A lysine on a strand of the target, a DUF5666 domain-containing protein from a Gemmatimonadales bacterium, lay where both chains of an antibody Fv met it, the light chain with carboxylates and the heavy chain with an aromatic ring. None of the binders described here was made or tested, and both the structures and the binding effects are predictions.

Target sequence: MSKLLIGAGVLTGALHHGWADYDSDRAFTLEGTIRKVEYVNPHVLVQVRPAADTTRIWLAVLAPPSRMTRRGLPQDSVRVGQSATLYGYPHREHSDEMRTERITIGDRTTELR

Starting Fv: VH: QVQLVQSGAEVKKPGESVKVSCKASGYTSNYYKIHWVRQAPGQGLEWMGWIYPGSGNTQYNEKFKGRVTITADKSTSTAYMELSSLRSEDTAVYYCARSPFVLDYWGQGTTVTVSS VL: DIQMTQSPSSLSASVGDRVTITCKASQNIGEDLAWYQQKPGKAPKLLISSASSLASGVPSRFSGSGSGTDFTLTISSLQPEDFATYFCQQDFTTPLTFGQGTKVEIK

The two are predicted to dock like this:
């Protein structure tokens, strides 16, 4: 993991350390409603309004589109208005941002790591 | 700290082009678009377009189609907006701002003055 | 394109006043509305996203409400640092569009 040149505009397809910005010692579950979806590389992004605090909005970083699709979450299966439960890790510096290890929509839980 | 730092003010003549830079720091740029928004003196804000620096994908406001080009250099974490065939009506402060979803951090603005 | 119309264009108020600014979209945009504050010579600053969600670090005297086409920004007790111009912006579809702004001035 490892060896990547950062800040010099790394041009490899092996970028991978994005989990280091998130605090794995503070794993948590976010339950809420999906407000927006960007199903794009390098990662699918969702905006989640928490059920427990509707005055806040979270950015949740999911998996790349190819992994999402392979795992049974193609673009049309992640939609605005869905209830979702997201398990993952908060960003170390940005409040209301998380990296998602698994997501539950309906009765299906999908591992994203 | 998220920072977007823009290039300095420009004075141009009608018919010329201008290229404004926006250097990003303090965050992982892979996840975020850079938008360009301008504000003419005493006027509101006008969205020009965005770029996803990681992919180079862009979308433009049709009002500026053919005159605006947005690019990015991943090696320097810098986005660029070039506006060609300048007119006096293009006199404005030009801002870069990042998303997704909302424009949460903005550059300081670059004043472009177009006068004959 | 979605037109965003703010009201009023300007207002005069005193410290401690309750200030209400409205924004109307030309079509249903759900809750896909943001509010920005801009002071002279400065870039806009995000106050509210998704119609009602306060951005990090924004004082609780700011609140937003509404959905569909009609939205409101409220400052419950105006402070000296709140004299500025406020813009709404829809983020429902491109092109992204802004209201024309509401200038809040000292009475």
């Amino acid at each position: 993991m490892s060896k990547l040149l950062i800040g010099a505009g790394v041009l490899t397809g092996a970028l991978h350390h994005g989990w280091a910005d998130y605090d794995s010692d503070r794993a948590f579950t976010l339950e809420g409603t999906i407000r927006k979806v960007e199903y794009v590389n390098p990662h699918v992004l969702v905006q989640v309004r928490p059920a427990a605090d509707t005055t806040r909005i979270w950015l949740a970083v999911l998996a790349p589109p190819s992994r999402m699709t392979r795992r049974g979450l193609p673009q049309d299966s992640v939609r605005v208005g869905q209830s979702a439960t997201l398990y993952g890790y908060p960003h170390r510096e940005h409040s209301d941002e998380m990296r998602t290890e698994r997501i539950t929509i309906g009765d299906r839980t999908t591992e994203l790591r | 700290q998220v920072q977007l730092v823009q290039s300095g003010a420009e004075v141009k003549k009608p018919g010329e082009s201008v290229k404004v830079s926006c250097k990003a720091s303090g965050y992982t740029s892979n996840y975020y678009k850079i938008h360009w928004v301008r504000q003419a003196p005493g006027q509101g804000l006008e969205w020009m377009g965005w770029i996803y620096p990681g992919s180079g994908n862009t979308q433009y406001n049709e009002k500026f189609k053919g005159r605006v080009t947005i690019t990015a250099d991943k090696s320097t974490s810098t986005a660029y907006m070039e506006l060609s065939s300048l007119r006096s009506e293009d006199t404005a402060v030009y801002y870069c701002a990042r998303s997704p979803f909302v424009l949460d951090y903005w550059g300081q603005g670059t004043t472009v003055t177009v006068s004959s | 394109d979605i037109q965003m119309t703010q009201s009023p264009s300007s207002l005069s108020a005193s410290v401690g006043d309750r200030v209400t600014i409205t924004c109307k979209a030309s079509q249903n945009i759900g809750e896909d509305l943001a509010w920005y504050q801009q002071k002279p010579g400065k870039a806009p600053k995000l106050l509210i996203s998704s119609a009602s969600s306060l951005a990090s670090g924004v004082p609780s005297r700011f609140s937003g409400s509404g959905s569909g086409t009609d939205f409101t920004l409220t400052i419950s007790s105006l402070q000296p640092e709140d004299f500025a111009t406020y813009f709404c912006q829809q983020d429902f579809t491109t092109p992204l569009t802004f209201g024309q702004g509401t200038k809040v001035e000292i009475k």

Numbering is sequential along each chain and follows no antibody scheme. The lysine, Lys36, formed salt bridges with light-chain Asp32 and Asp91. Heavy-chain Phe101 lay across target Lys36 to Glu38, Leu45 to Gln47, and Leu59, while heavy-chain Tyr31 rested on target Pro42, His43 and Val61. Each design was made from the best one so far, called the template, and compared with it.

Light-chain E31D and D32S together likely made a poorer binder than the template. Light-chain Glu31 had formed salt bridges with target Arg35 and Arg49, and Asp32 with target Arg35 and Lys36. Shortening one acid and removing the other may have spoiled the match to this basic patch, but the new complex could not be modelled reliably.

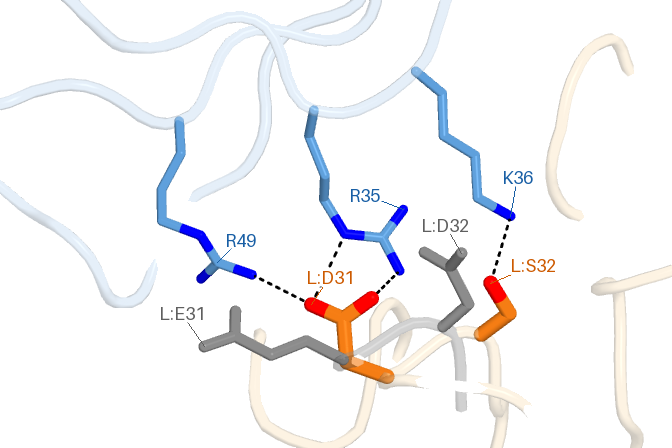
Light-chain E31D and D32S are shown with old side chains in gray, new ones in orange, and target Arg35, Lys36 and Arg49 in blue. These views use one predicted model apiece and draw its polar contacts as dashes; the text counts only contacts that most of the models share.

Heavy-chain N30T left predicted binding essentially as it was. Asparagine and threonine alike only grazed target Pro42 from CDR-H1, so there was probably little to gain or lose. The template stayed unchanged.

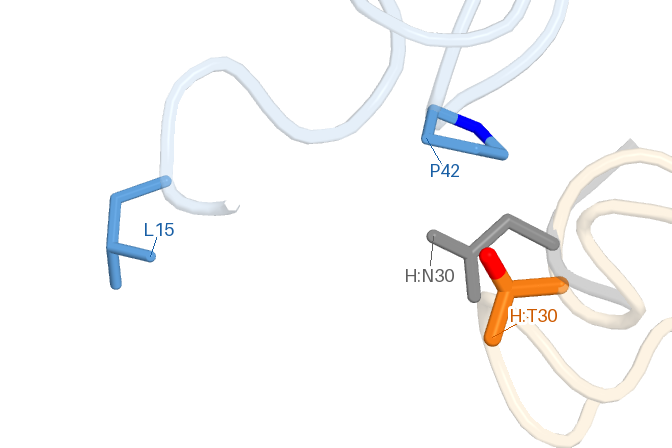
Heavy-chain N30T is shown with target Leu15 and Pro42.

Relative to the template, light-chain S53A strengthened the modelled association. Serine at this CDR-L2 position had rested against target Ile57, whereas alanine contacted Arg56 as well. A methyl group plausibly suited the hydrocarbon parts of those residues better than a hydroxyl did. This design became the template.

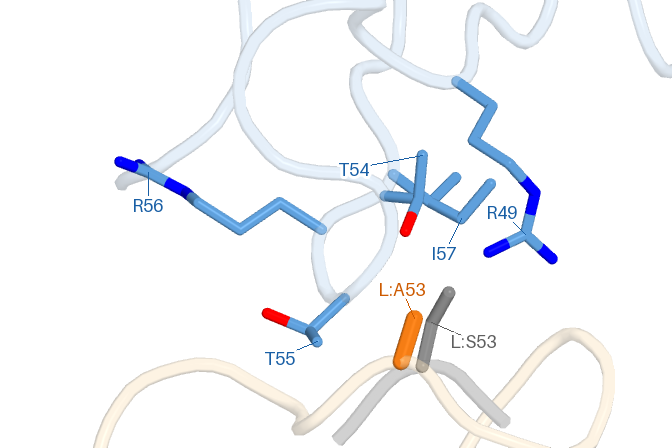
Light-chain S53A is shown with target Arg49 and Thr54 to Ile57.

With heavy-chain N30W and P100I, the computed interface was about as good as the template's. Tryptophan settled against target Pro42, which asparagine had only brushed, and isoleucine in CDR-H3 met target Leu45 and Leu59 just as proline had. Heavy-chain Tyr31 also reached target Leu45. The added contact brought no evident net benefit, and neither replacement was kept.

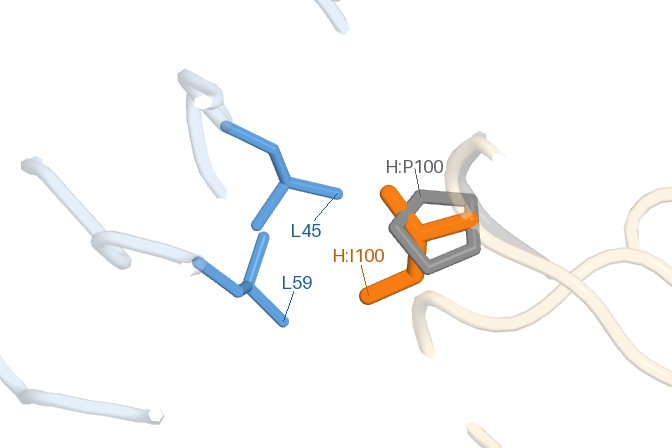
Heavy-chain P100I is shown with target Leu45 and Leu59.

For heavy-chain Y31W with light-chain S52N, binding was expected to rise. The larger indole kept the tyrosine's contacts with target Pro42, His43 and Val61 and extended to Gly18. In CDR-L2, where serine had scarcely reached the target, asparagine hydrogen-bonded to Arg49 and the backbone of Thr54. Either the broader ring or the new polar contacts could have helped, and both replacements entered the template.

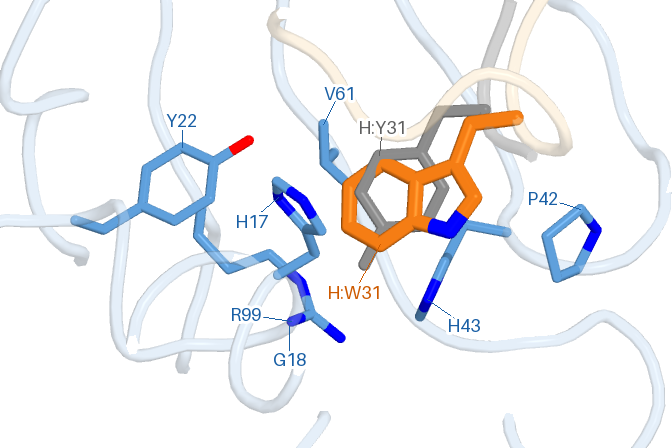
Heavy-chain Y31W is shown with target residues including Gly18, Pro42, His43 and Val61.

With heavy-chain T28G and N30L introduced, predicted affinity held roughly steady. Glycine gave up the threonine's contact with target His17, and leucine skimmed target Pro42 as lightly as asparagine had. This edge of CDR-H1 seemed to contribute little, and the template was retained.

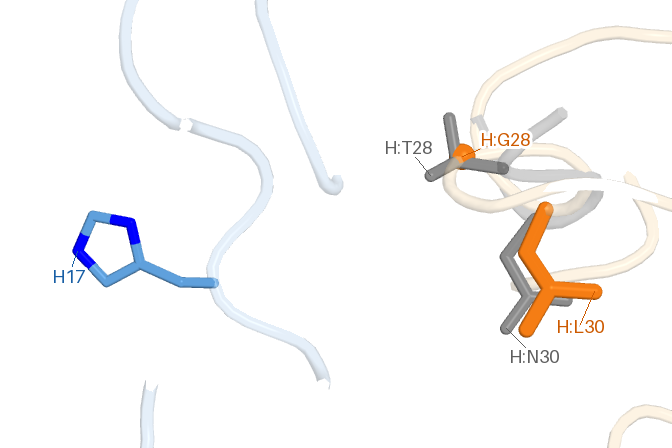
Heavy-chain T28G and N30L are shown with target His17.

Light-chain A53Q likely gave a far poorer binder than the template. Glutamine kept the alanine's contacts with target Arg56 and Ile57 and added Thr55, and heavy-chain Tyr52 gained target Pro42. However, light-chain Ser50 lost its hydrogen bond to target Gln47, and heavy-chain Tyr32 and Phe101 lost contact with target Leu45 and Val37, respectively. The longer polar side chain may have shifted the Fv away from its fit on the strands.

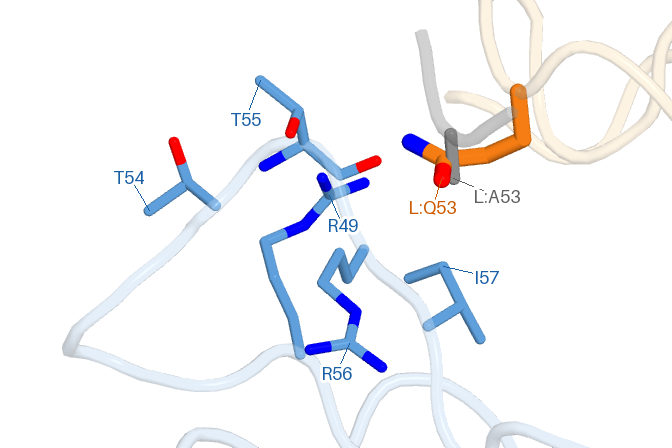
Light-chain A53Q is shown with target Arg49 and Thr54 to Ile57.

The effect of heavy-chain F101N was to reduce predicted binding sharply. Of the broad target surface beneath the phenyl ring, asparagine packed only against Lys36, although it hydrogen-bonded to Glu38. Light-chain Ser50 also lost its hydrogen bonds to target Arg35 and Gln47. Neither the small amide nor contacts gained elsewhere seemed to compensate for uncovering target Val37, Leu45, Val46 and Leu59, and phenylalanine stayed.

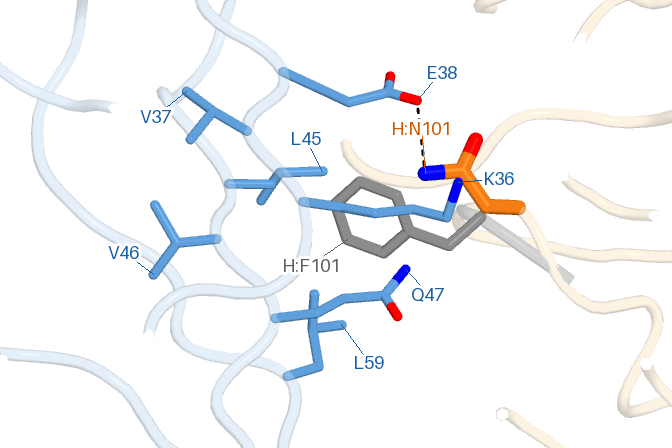
Heavy-chain F101N is shown with target Lys36 to Glu38, Leu45 to Gln47, and Leu59.

Compared with the template, heavy-chain Y52H with light-chain A53D greatly weakened the modelled association. The tyrosine had hydrogen-bonded to target Glu38 and leaned on Val40, while the alanine had lain against target Arg56 and Ile57. No dependable structure emerged for the new pair. Histidine may have been too short, or aspartate too polar beside the isoleucine, but the two effects could not be separated.

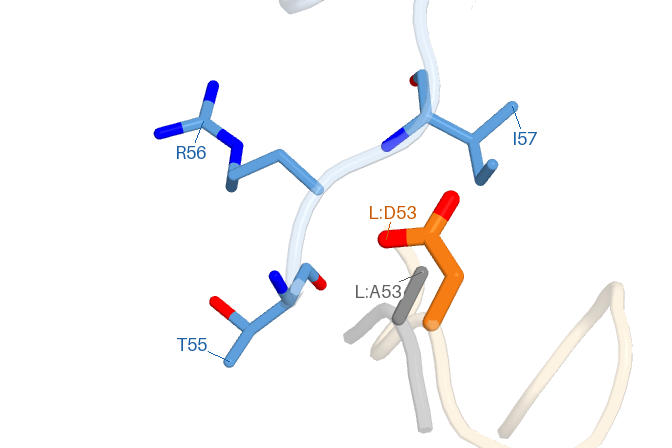
Light-chain A53D is shown with target Thr55, Arg56 and Ile57.

The computed interface for heavy-chain W31F and Y32K was worse than the template's. Phenylalanine lost the tryptophan's contact with target Gly18 and picked up Leu45. Lysine turned the tyrosine's hydrogen bond to target Glu97 into a salt bridge but abandoned its packing against Leu45 and Leu59. The loss of aromatic surface at either position may have outweighed the new charge pair, and both replacements were dropped.

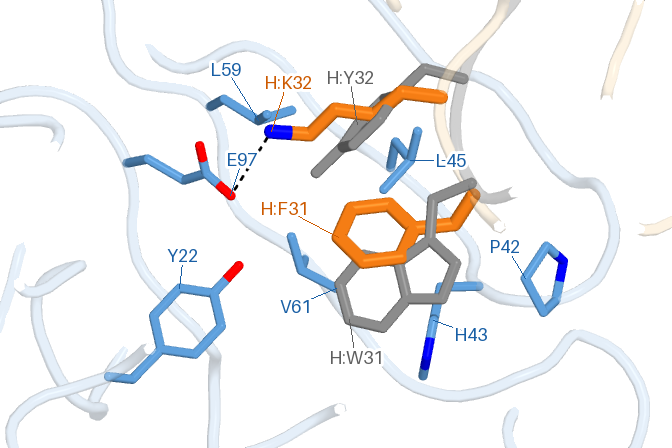
Heavy-chain W31F and Y32K are shown with target residues including Pro42, Leu45, Leu59 and Glu97.

For light-chain S50Y and L54Y, binding was expected to fall. Tyr50 kept the serine's hydrogen bonds to target Gln47 and Arg49 and added packing against Lys36 and Gln47, but lost the bond to Arg35. Tyr54 lay against target Thr55, which leucine had hardly touched, and their backbones hydrogen-bonded. Heavy-chain Pro100 meanwhile parted from target Leu45. Extra bulk in CDR-L2 may have disturbed the fit, though the contacts gave no clear explanation.

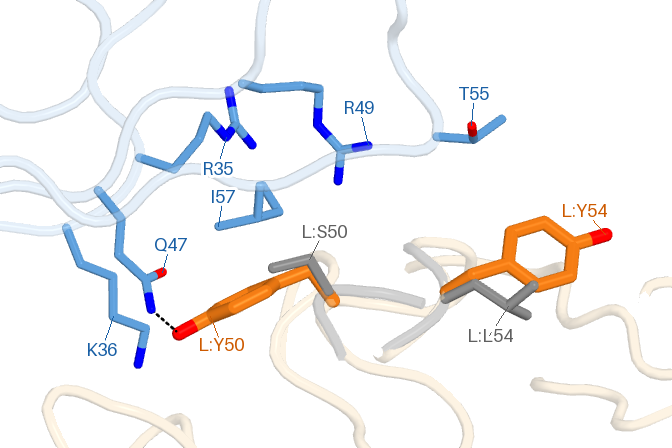
Light-chain S50Y and L54Y are shown with target residues including Arg35, Gln47 and Thr55.

Once heavy-chain F101L and light-chain S50D were introduced, predicted affinity fell steeply. The complex was too uncertain for new contacts to be read. Leucine, although hydrophobic, may have covered the strands less fully than the flat ring, and aspartate may have upset the serine's hydrogen bonds despite the nearby target Arg35 and Arg49. Neither replacement could be blamed alone, and neither was kept.

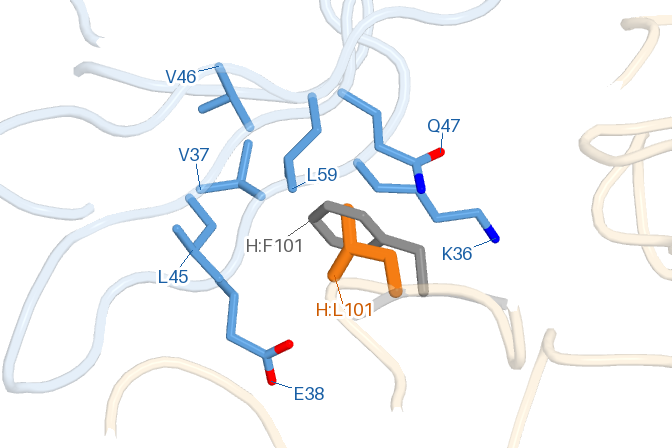
Heavy-chain F101L is shown with target residues including Lys36, Leu45 and Leu59.

Heavy-chain F101W with light-chain D32E likely produced a much poorer binder than the template. Tryptophan touched the same target residues as phenylalanine, but heavy-chain Tyr32 and Pro100 both lost target Leu45, as though the larger ring had displaced them. Glutamate kept the aspartate's salt bridge to target Lys36 but lost that to Arg35, which also lost its hydrogen bond with light-chain Ser50. Both replacements preserved chemical class, so size was a plausible cause at either position.

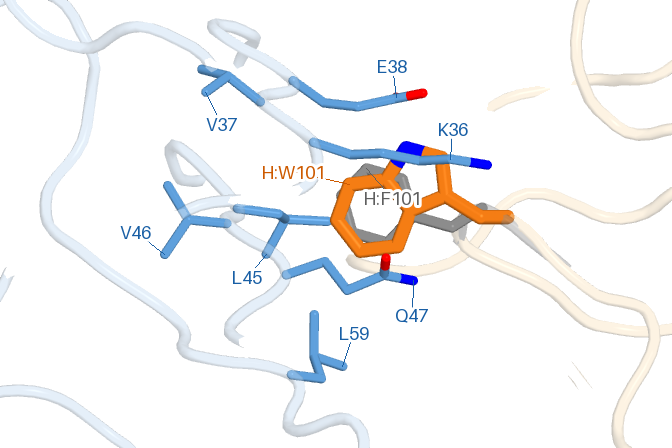
Heavy-chain F101W is shown with target residues including Lys36, Leu45 and Leu59.

Heavy-chain G54F with light-chain D91E boosted predicted binding. Glycine in CDR-H2 had made no lasting contact, whereas phenylalanine lay on target Asn41 and Pro42. Nearby, heavy-chain Tyr52 gained packing against target Asn41 and a hydrogen bond to its backbone. In CDR-L3, glutamate held target Lys36 through the same salt bridge and backbone hydrogen bond as aspartate. The contacts pointed toward the new ring, but no design isolated it, and both replacements joined the template.

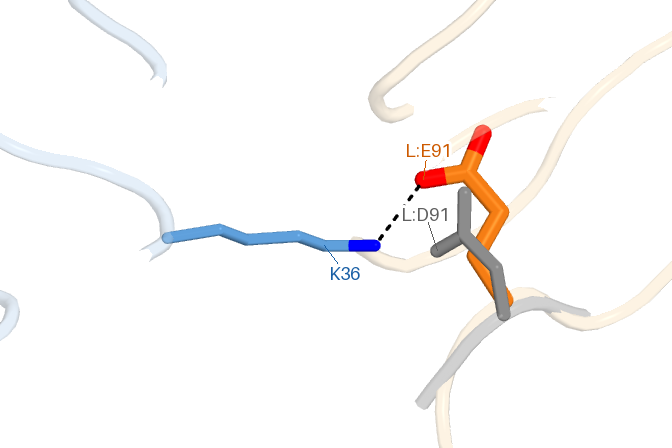
Light-chain D91E is shown with target Lys36.

Relative to that template, heavy-chain Y52R strengthened the modelled association. Tyrosine had packed against target Val40 and Asn41 and hydrogen-bonded to the latter's backbone. Arginine gave up Asn41, kept Val40 and formed a salt bridge with target Glu38, which heavy-chain Lys33 also engaged. Its aliphatic stem and charged tip plausibly suited a valine lying beside an acid, and it was retained.

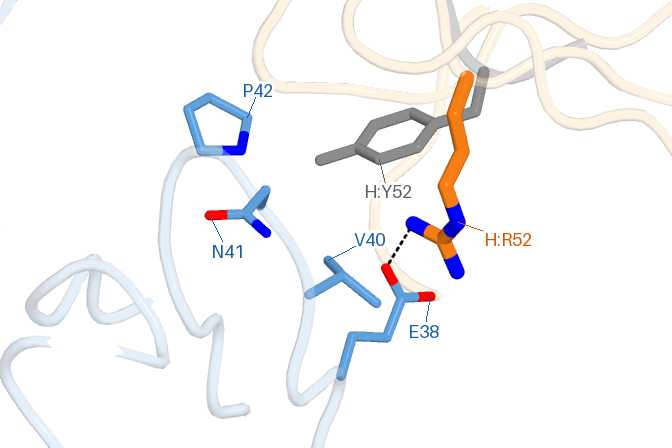
Heavy-chain Y52R is shown with target Glu38, Val40, Asn41 and Pro42.

The best design overall thus carried heavy-chain Y31W, Y52R and G54F with light-chain S52N, S53A and D91E. It was predicted to bind far better than the starting Fv, and its interface was modelled with confidence.

Final Fv: VH: QVQLVQSGAEVKKPGESVKVSCKASGYTSNWYKIHWVRQAPGQGLEWMGWIRPFSGNTQYNEKFKGRVTITADKSTSTAYMELSSLRSEDTAVYYCARSPFVLDYWGQGTTVTVSS VL: DIQMTQSPSSLSASVGDRVTITCKASQNIGEDLAWYQQKPGKAPKLLISSANALASGVPSRFSGSGSGTDFTLTISSLQPEDFATYFCQQEFTTPLTFGQGTKVEIK

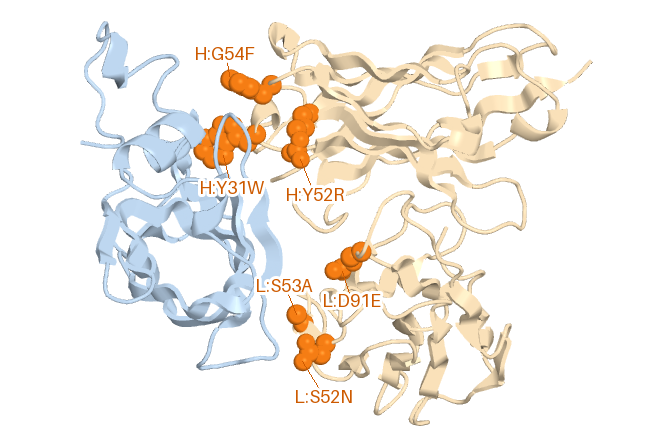
The whole final complex is shown with the target in pale blue, the binder in pale orange, and side chains that differ from the start as orange spheres.

The predictions favored a binder built around heavy-chain Phe101, spread over the target strands from Lys36 to Leu45 and Leu59. Around it, they favored aromatic heavy-chain Trp31, Tyr32 and Phe54, each judged only alongside another replacement, and arginine at heavy-chain position 52 facing target Glu38. The target's basic patch of Arg35, Lys36 and Arg49 was best met by acidic light-chain Glu31, Asp32 and Glu91, with hydrogen bonds from light-chain Ser50 and Asn52. Against target Arg56 and Ile57, a small nonpolar alanine was preferred at light-chain position 53. Heavy-chain positions 28 and 30 appeared tolerant.

The predictions most clearly disfavored a small polar residue at heavy-chain position 101 and a long polar one at light-chain position 53. Paired replacements also cautioned against resizing heavy-chain Phe101, altering light-chain Glu31 and Asp32, or putting bulk or charge in place of light-chain Ser50. Added contact at the rim did not improve predicted binding in designs that lost packing on the central strands.